A tyrosine sits in a loop of the target, an archaeal HIT family protein, just after a proline and a serine. The starting design, an 80-residue helical minibinder, lies against this loop and its surroundings. Every structure and binding effect described here is inferred by computation, and none is measured.

Target sequence: MNFGGENMSVDCLFCRIIAGEIPSYNVYEDEFAFAFLDINPIARGHTLVLPKVHVTGLAELEGEALSGLAAALQRVAAGVEKALEPEGLNIFINQGEVAGQVIPHLHAHIVPREKGDGVRFETPVVKLAEEEFGKVSELISKTI

Starting binder sequence: MSESKKRVLKAQIQVQNLFNEATEELNKKDKKAYIESKEFKESAKKIIEKYKKKLETEEDKEKFLKAAKLLLEALAKKYQ

Backbone model:
């Protein structure tokens, strides 16, 4: 979309939300993490949890920043469950543009779920031969 | 939250509701086409101007427009 505009430079929308320059309905903040409502939600209570440091993917976090994000995610998810009492939660991270990462700042989604809520994730069926499972398993495990 | 910041959020919520209602039944290609359409751009502009007019200072109006622009661009990127 082009609303008479220039491409955005290196500025990150989420960094500016964390800094308070762009408003949000924030629900949690500590030294390492910030959480706020997704303003274009999939469901009531759809919440984003993200590190305050600007990184694009999970592998870029280490030490206290990584553990701090994990702890914040746990706390925020528990808060959503207590406040909204959903029947379930989806918790996921999209990494990379192809996977749906629109803003290149690492963020976890918490999406409250109810039976019949209409939320759908398109998931094709992929068939692999047994030898391909073995090959992929070995390849991944050797690389870790 | 300041009144200026509340107006940014209200405007963005209205723009996103407008988009979602108009495109609920459309696939991703057609949603992208609608975001780029004159109809959507004019409607979004009217909503943004409605909330901008209520601000007192040129500084607040400028901050409002910067925030509104970034939020609209994020919406558009979602459907690229």

The binder's first helix runs past target Pro23, Ser24 and Tyr25 and on to Ile39 and Asn40. Its fourth helix meets target Leu13, Arg16, Ile22 and Val102. All replacements are in the binder, and each variant is compared with the parent, the best design up to that point.

## Variant 1: positions 9 and 35

According to the prediction, Leu9Gln + Ile35Leu makes the binder worse at holding the target. In the parent, Leu9 rests against target Pro23, Ser24 and Tyr25, while Ile35, in the second helix, has no lasting contact with the target. The variant cannot be placed reliably, so its contacts are unknown. A polar amide beside the proline and tyrosine rings is the likelier cause, and the parent stays.

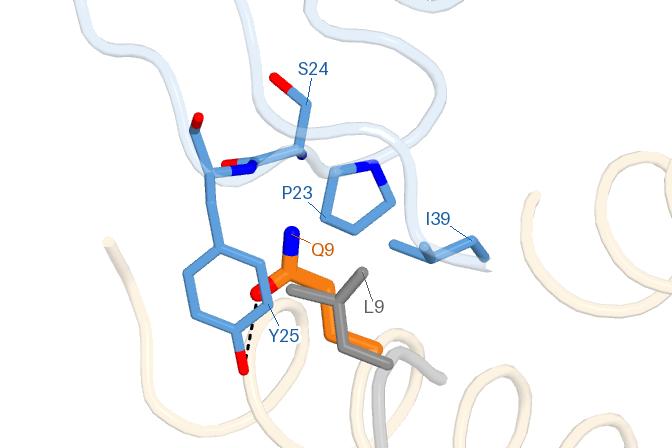
Leu9Gln near target Pro23, Ser24, Tyr25 and Ile39, with the old side chain gray, the new one orange and target residues blue. Here and below, any dashes link polar atoms that lie close in one sampled model; only those that persist from model to model count as bonds in the text.

## Variant 2: positions 5 and 68

Lys5Asn + Ala68Ile makes predicted binding stronger. Binder Asn5 still touches target Pro23 but lacks the lysine's hydrogen bond to the backbone of target Gly20. Position 68, in the fourth helix, stays clear of the target. The pose shifts: binder Leu70 takes over from Leu71 against target Leu13, and binder Lys77 reaches target Val102. The new seating may explain the gain, though neither replacement can be credited alone. Both are carried forward.

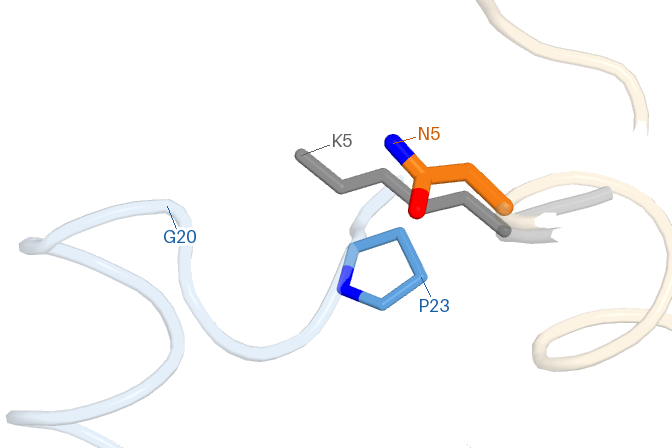
Lys5Asn with target Gly20 and Pro23.

## Variant 3: positions 9 and 66

Modelled binding after Leu9Trp + Lys66Asn is much weaker. Binder Trp9 keeps the leucine's partners and extends to target Ile39, while binder Met1 gains contact with target Pro23 and Ser24. Asn66 removes a positive charge near target Arg16 and only grazes that residue. These changes look favorable and do not explain the loss, although the indole may be too bulky to let the helix settle. Neither replacement is kept.

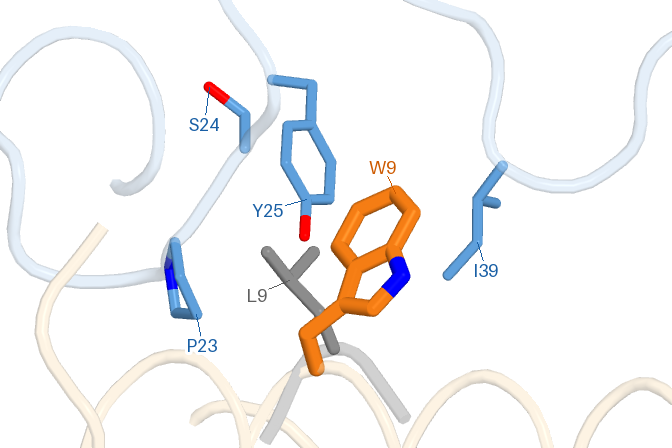
Leu9Trp with target Pro23, Ser24, Tyr25 and Ile39.

## Variant 4: positions 71 and 78

With Leu71Glu + Lys78Arg, the binder likely ranks far below the parent. In the parent's fourth helix, Leu71 brushes target Ile39 and Lys78 lies against target Val102. The variant has no dependable pose. A carboxylate in a nonpolar setting could be costly, as could a broad guanidinium beside the valine, and the pair is dropped.

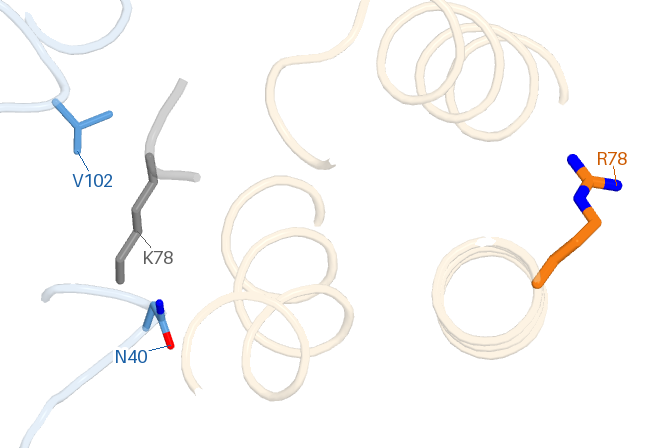
Lys78Arg, overlaid on the parent's pose, with target Asn40 and Val102.

## Variant 5: positions 5 and 16

Asn5Glu + Gln16Met leaves the predicted hold on the target about as it was. Binder Glu5 touches target Pro23 as the asparagine does, and binder Met16 takes the glutamine's place against target Asn40. Unless the effects cancel, neither contact seems to depend on an amide. The parent is unchanged.

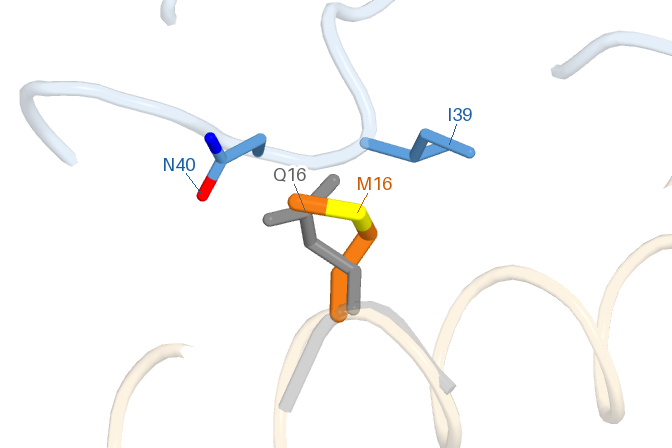
Gln16Met with target Ile39 and Asn40.

## Variant 6: positions 9 and 12

The prediction is that Leu9Ser + Gln12Asn makes the binder much worse at holding the target. Both replacements shorten side chains on the first helix, where Leu9 covers the target's Pro23 to Tyr25 stretch and Gln12 meets target Ile39. No reliable complex emerges. Small polar groups probably leave this largely nonpolar surface poorly covered, and both are discarded.

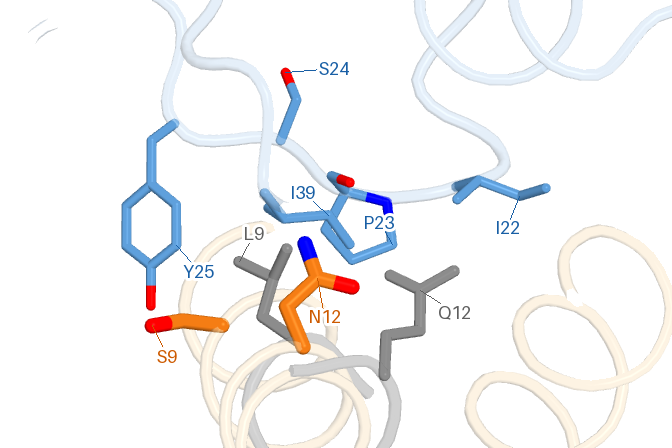
Leu9Ser + Gln12Asn, overlaid on the parent's pose, with target Pro23, Ser24, Tyr25 and Ile39.

## Variant 7: positions 13 and 20

Ile13Met + Asn20His makes computed binding much weaker. Binder Met13 retains the isoleucine's contacts with target Tyr25 and Ile39, and binder His20 still hydrogen bonds to target Asn40 while also leaning on it. Binder Leu9 loses touch with target Ser24, but that hardly accounts for so large a drop. The parent keeps Ile13 and Asn20.

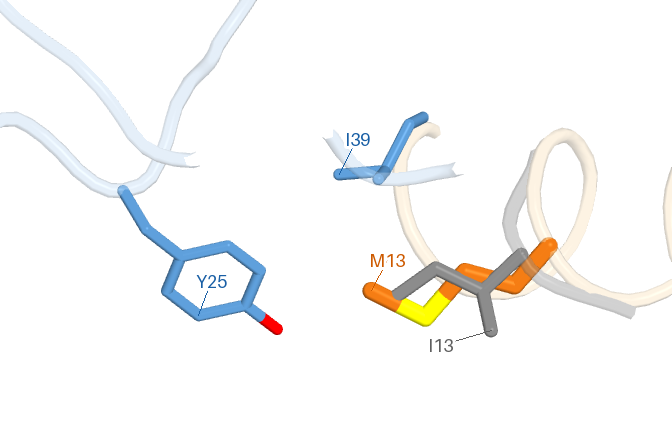
Ile13Met with target Tyr25 and Ile39.

## Variant 8: positions 16 and 74

Binding after Gln16Met + Ala74Val is predicted to be stronger. Binder Met16 again sits against target Asn40. On the fourth helix, Ala74 only skims target Val102 and Ile103, whereas Val74 rests firmly on Ile103. Added nonpolar contact from the valine's methyl groups is a plausible reason, especially as Met16 brings no gain in variant 5, though the valine is not tested alone. This variant becomes the parent.

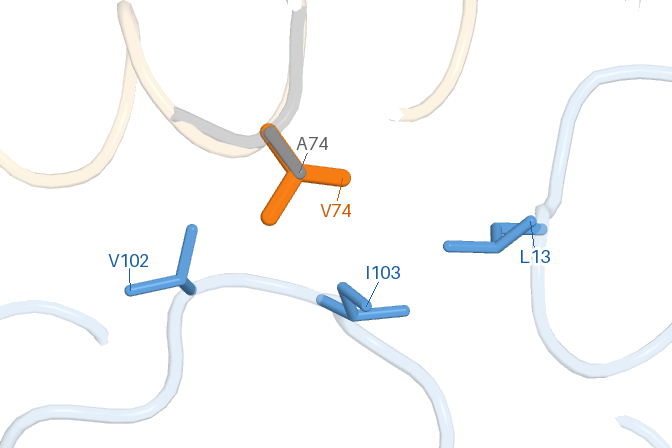
Ala74Val with target Leu13, Val102 and Ile103.

## Variant 9: positions 70 and 71

With Leu70Ile + Leu71Ile, the binder likely ranks below the parent. Binder Ile70 keeps target Leu13 and adds Arg16, while binder Ile71 makes only glancing contact with target Leu13 and Ile39. The contacts offer no clear reason for the decline. Adjacent beta-branched residues may suit this helix less well than leucines, which are retained.

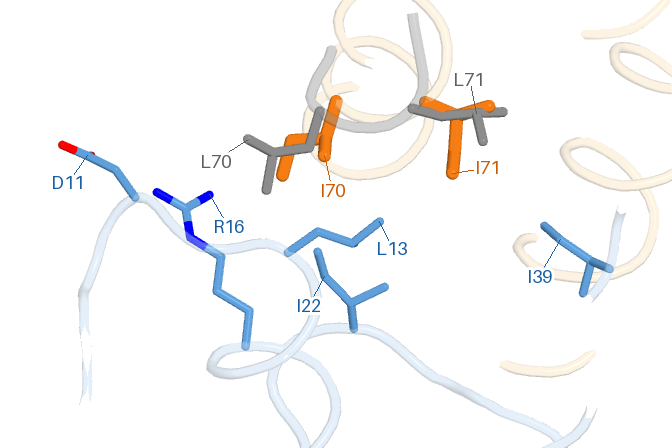
Leu70Ile + Leu71Ile with target Leu13, Arg16, Ile22 and Ile39.

## Variant 10: positions 8 and 70

Val8Leu + Leu70Ala leaves the modelled hold much looser than the parent's. Binder Leu8 touches target Pro23 as the valine does. Binder Ala70, however, scarcely reaches target Leu13 and Arg16, giving up a solid leucine-to-leucine contact. That loss probably outweighs a new contact between binder Lys63 and target Glu21. The variant is set aside.

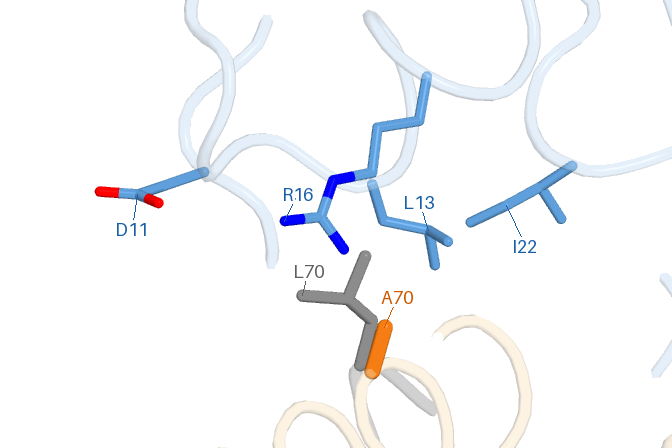
Leu70Ala with target Asp11, Leu13, Arg16 and Ile22.

## Variant 11: positions 1 and 67

According to the prediction, Met1Leu + Ala67Phe makes the binder no better or worse at holding the target. Leucine at the binder's N-terminus preserves the contact with target Tyr25, and Phe67 reaches beyond target Ile22 to Ile39. Binder Lys63, Lys66 and Leu70 also gain contacts, but binder Gln12 loses target Ile39. Gains and losses may balance, and the parent stays.

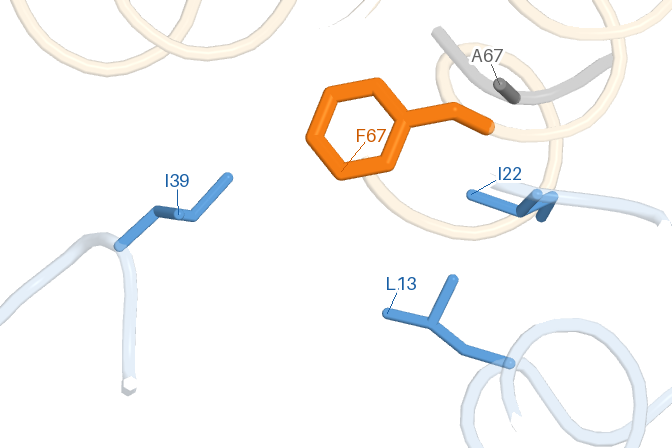
Ala67Phe with target Leu13, Ile22 and Ile39.

## Variant 12: positions 4 and 67

Ser4Leu + Ala67Leu makes predicted binding weaker. Binder position 4 remains off the interface, and Leu67 meets target Ile22 just as the alanine does. Meanwhile binder Met1 parts from target Tyr25, and binder Leu70 from target Leu13. Size alone is a poor explanation, since phenylalanine is tolerated at 67, but leucine's shape may unsettle its neighbors. Neither replacement goes forward.

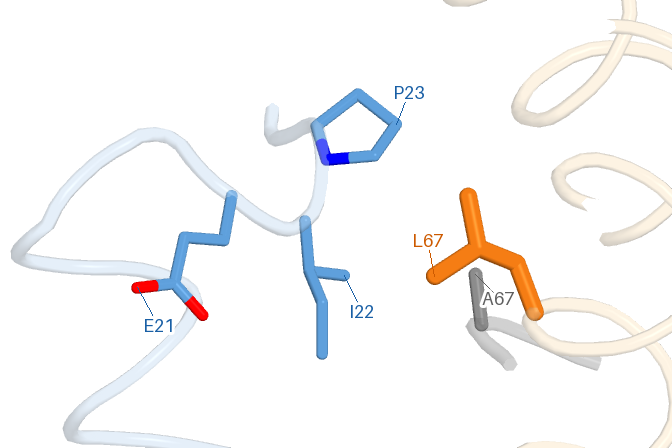
Ala67Leu with target Glu21, Ile22 and Pro23.

## Variant 13: positions 9 and 80

Computed binding after Leu9Trp + Gln80His is weaker. Binder Trp9 reaches target Ile39 but this time lets go of Pro23, while binder Met1 gains target Pro23 and Ser24. At the C-terminus, His80 loses the glutamine's hydrogen bond to target Glu97. Either replacement could be responsible, although a second decline with tryptophan suggests that it fits position 9 poorly. The parent stands.

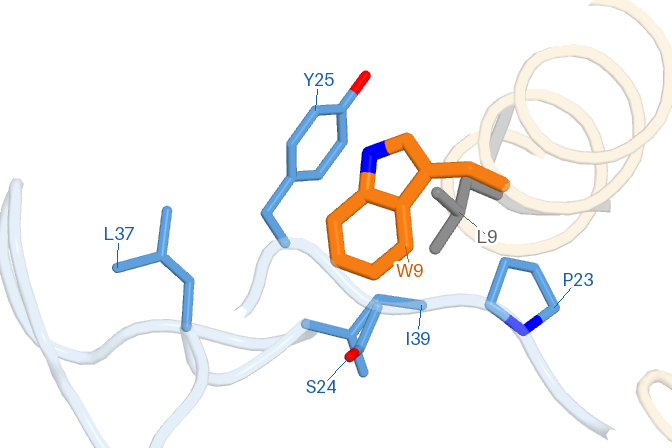
Leu9Trp with target Pro23, Ser24, Tyr25, Leu37 and Ile39.

## Variant 14: positions 16 and 78

With Met16Gly + Lys78Arg, the binder likely ranks far below the parent. Binder Gly16 has no side chain to offer target Asn40, and Arg78 only brushes target Asn40 and Val102, where the lysine sits firmly on the valine. Along the first helix, binder Met1, Leu9 and Gln12 lose contact with target Tyr25, Ser24 and Ile39, respectively. Glycine may loosen that helix, but arginine at 78 also features in an earlier large loss. Both are rejected.

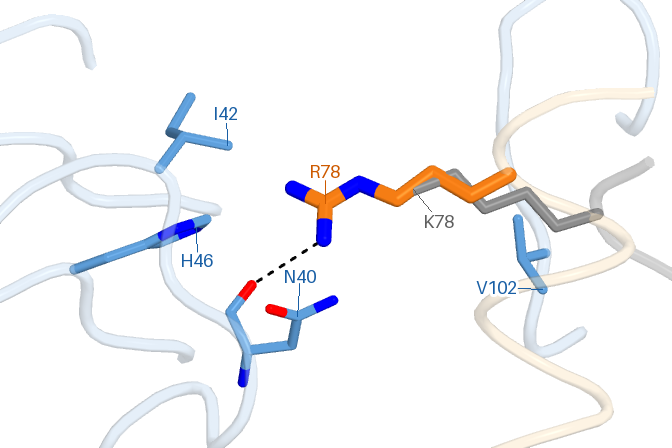
Lys78Arg with target Asn40, Ile42, His46 and Val102.

## Variant 15: positions 8 and 9

Val8Ile + Leu9Ile leaves the predicted hold tighter than the parent's. The partners are unchanged: target Pro23 for binder Ile8, and target Pro23, Ser24 and Tyr25 for binder Ile9. Across the interface, binder Lys63 gains target Glu21 and Pro23, and binder Leu70 gains target Arg16. The isoleucines may fit the loop more snugly and help the fourth helix settle. They enter the parent together, their separate effects unknown.

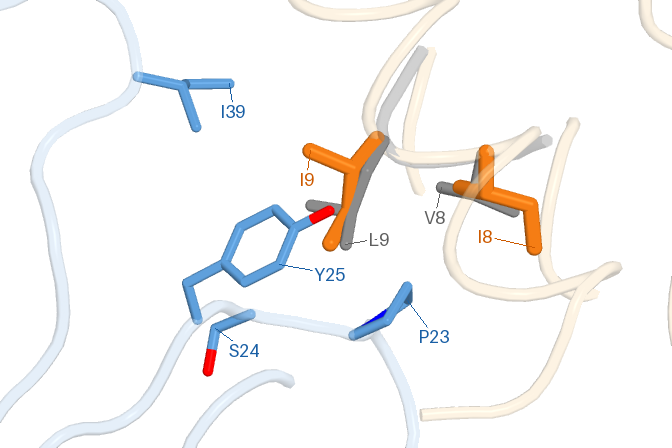
Val8Ile + Leu9Ile with target Pro23, Ser24, Tyr25 and Ile39.

## Variant 16: positions 35 and 76

In the prediction, Ile35Leu + Ala76Val makes the binder neither better nor worse at holding the target. Neither position engages the target before or after, which fits the flat result. The apparent tolerance of Leu35 also points to Gln9 as the trouble in variant 1. The parent is retained.

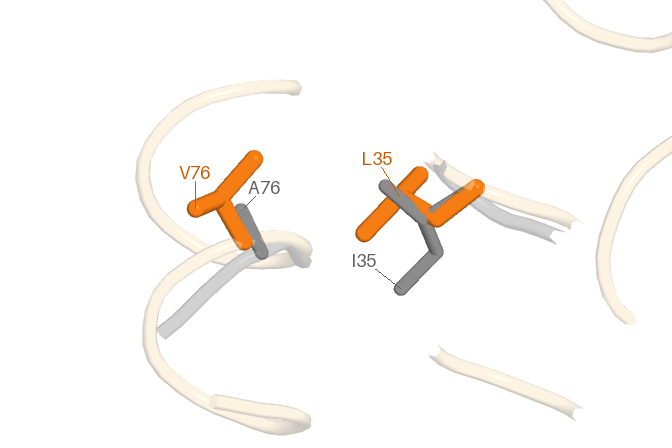
Ile35Leu + Ala76Val, with no target residue near enough to be drawn.

## Variant 17: positions 12 and 16

Gln12Trp + Met16Thr makes modelled binding much weaker. Binder Trp12 stays against target Ile39, and binder Thr16 touches target Asn40 and hydrogen bonds to it. However, binder Asn20 loses its own bond to Asn40, and binder Lys63 leaves target Glu21 and Pro23. New contacts from binder Met1 and Leu71 apparently do not compensate. The large ring or the shorter threonine may reseat the helix, and neither is kept.

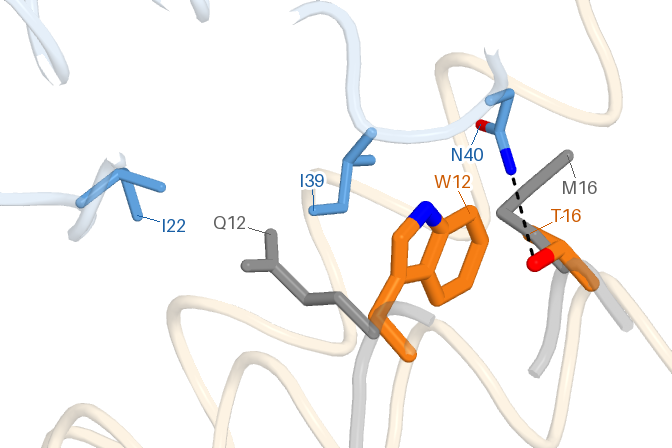
Gln12Trp + Met16Thr with target Ile22, Ile39 and Asn40.

## Variant 18: positions 71 and 76

Predicted binding after Leu71Met + Ala76Val is about the same. Binder Met71 gives up the leucine's faint contact with target Ile39, Val76 stays away from the target, and binder Leu70 loses target Arg16. These contacts seem to matter little, and a flexible nonpolar chain appears acceptable at 71. The parent stays.

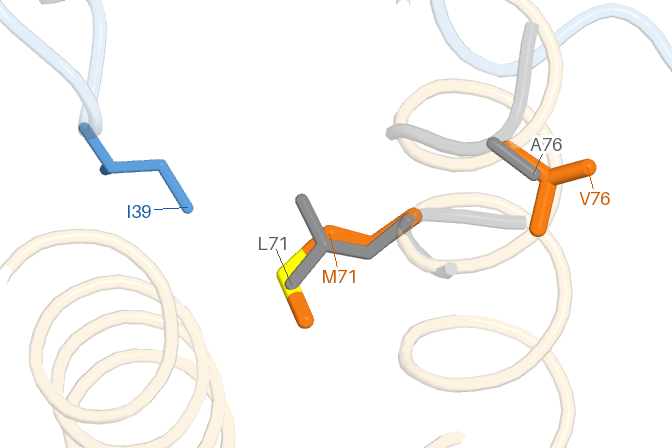
Leu71Met + Ala76Val with target Ile39.

## Variant 19: positions 9 and 71

With Ile9Asn + Leu71Phe, the binder likely ranks far below the parent. The parent's Ile9 covers target Pro23, Ser24 and Tyr25, while its Leu71 just grazes target Ile39. The variant's pose is too uncertain to read, as with glutamine and serine at 9. Lost nonpolar cover is the probable cause, though Phe71 may contribute. The pair is dropped.

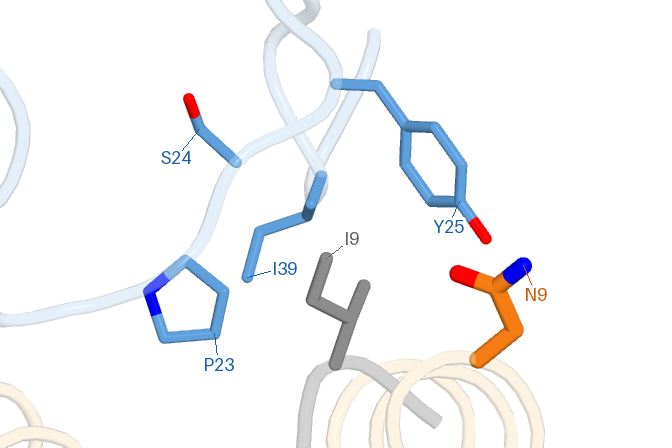
Ile9Asn, overlaid on the parent's pose, with target Pro23, Ser24, Tyr25 and Ile39.

## The resulting design

The best design is variant 15, carrying Lys5Asn + Val8Ile + Leu9Ile + Gln16Met + Ala68Ile + Ala74Val. It is predicted to bind far better than the start, and its interface is modelled with confidence.

Final binder sequence: MSESNKRIIKAQIQVMNLFNEATEELNKKDKKAYIESKEFKESAKKIIEKYKKKLETEEDKEKFLKAIKLLLEVLAKKYQ

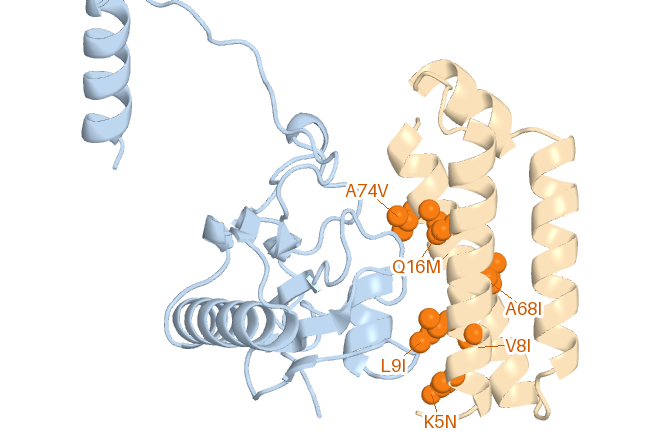
The whole final complex, with the target pale blue, the binder pale orange and side chains that differ from the start as orange spheres.

## What this target wants

The predictions favor a medium-sized aliphatic side chain at binder position 9, over target Pro23, Ser24 and Tyr25, with the best result from isoleucines at both 8 and 9. Further along that helix they favor Gln12 and Ile13 against target Ile39, methionine or glutamine at 16 against target Asn40, and Asn20 hydrogen bonded to that same residue.

On the fourth helix, they favor leucine at 70 against target Leu13, valine at 74 against target Ile103, and lysine at 78 beside target Val102. Alanine suffices at 67, next to target Ile22, and leucine or methionine serves at 71. Binder Lys66 forms a salt bridge with target Glu21 in the final model, so its closeness to target Arg16 is not by itself a reason to replace it.

The predictions argue most consistently against polar residues or tryptophan at 9. Arginine at 78, alanine at 70, glycine or threonine at 16, and asparagine or tryptophan at 12 also accompany large predicted losses. Because replacements come in pairs, these are inferences about individual positions. Extra contacts alone do not reliably improve predicted binding, and the gains here come with modest changes that preserve the nonpolar cover on the target.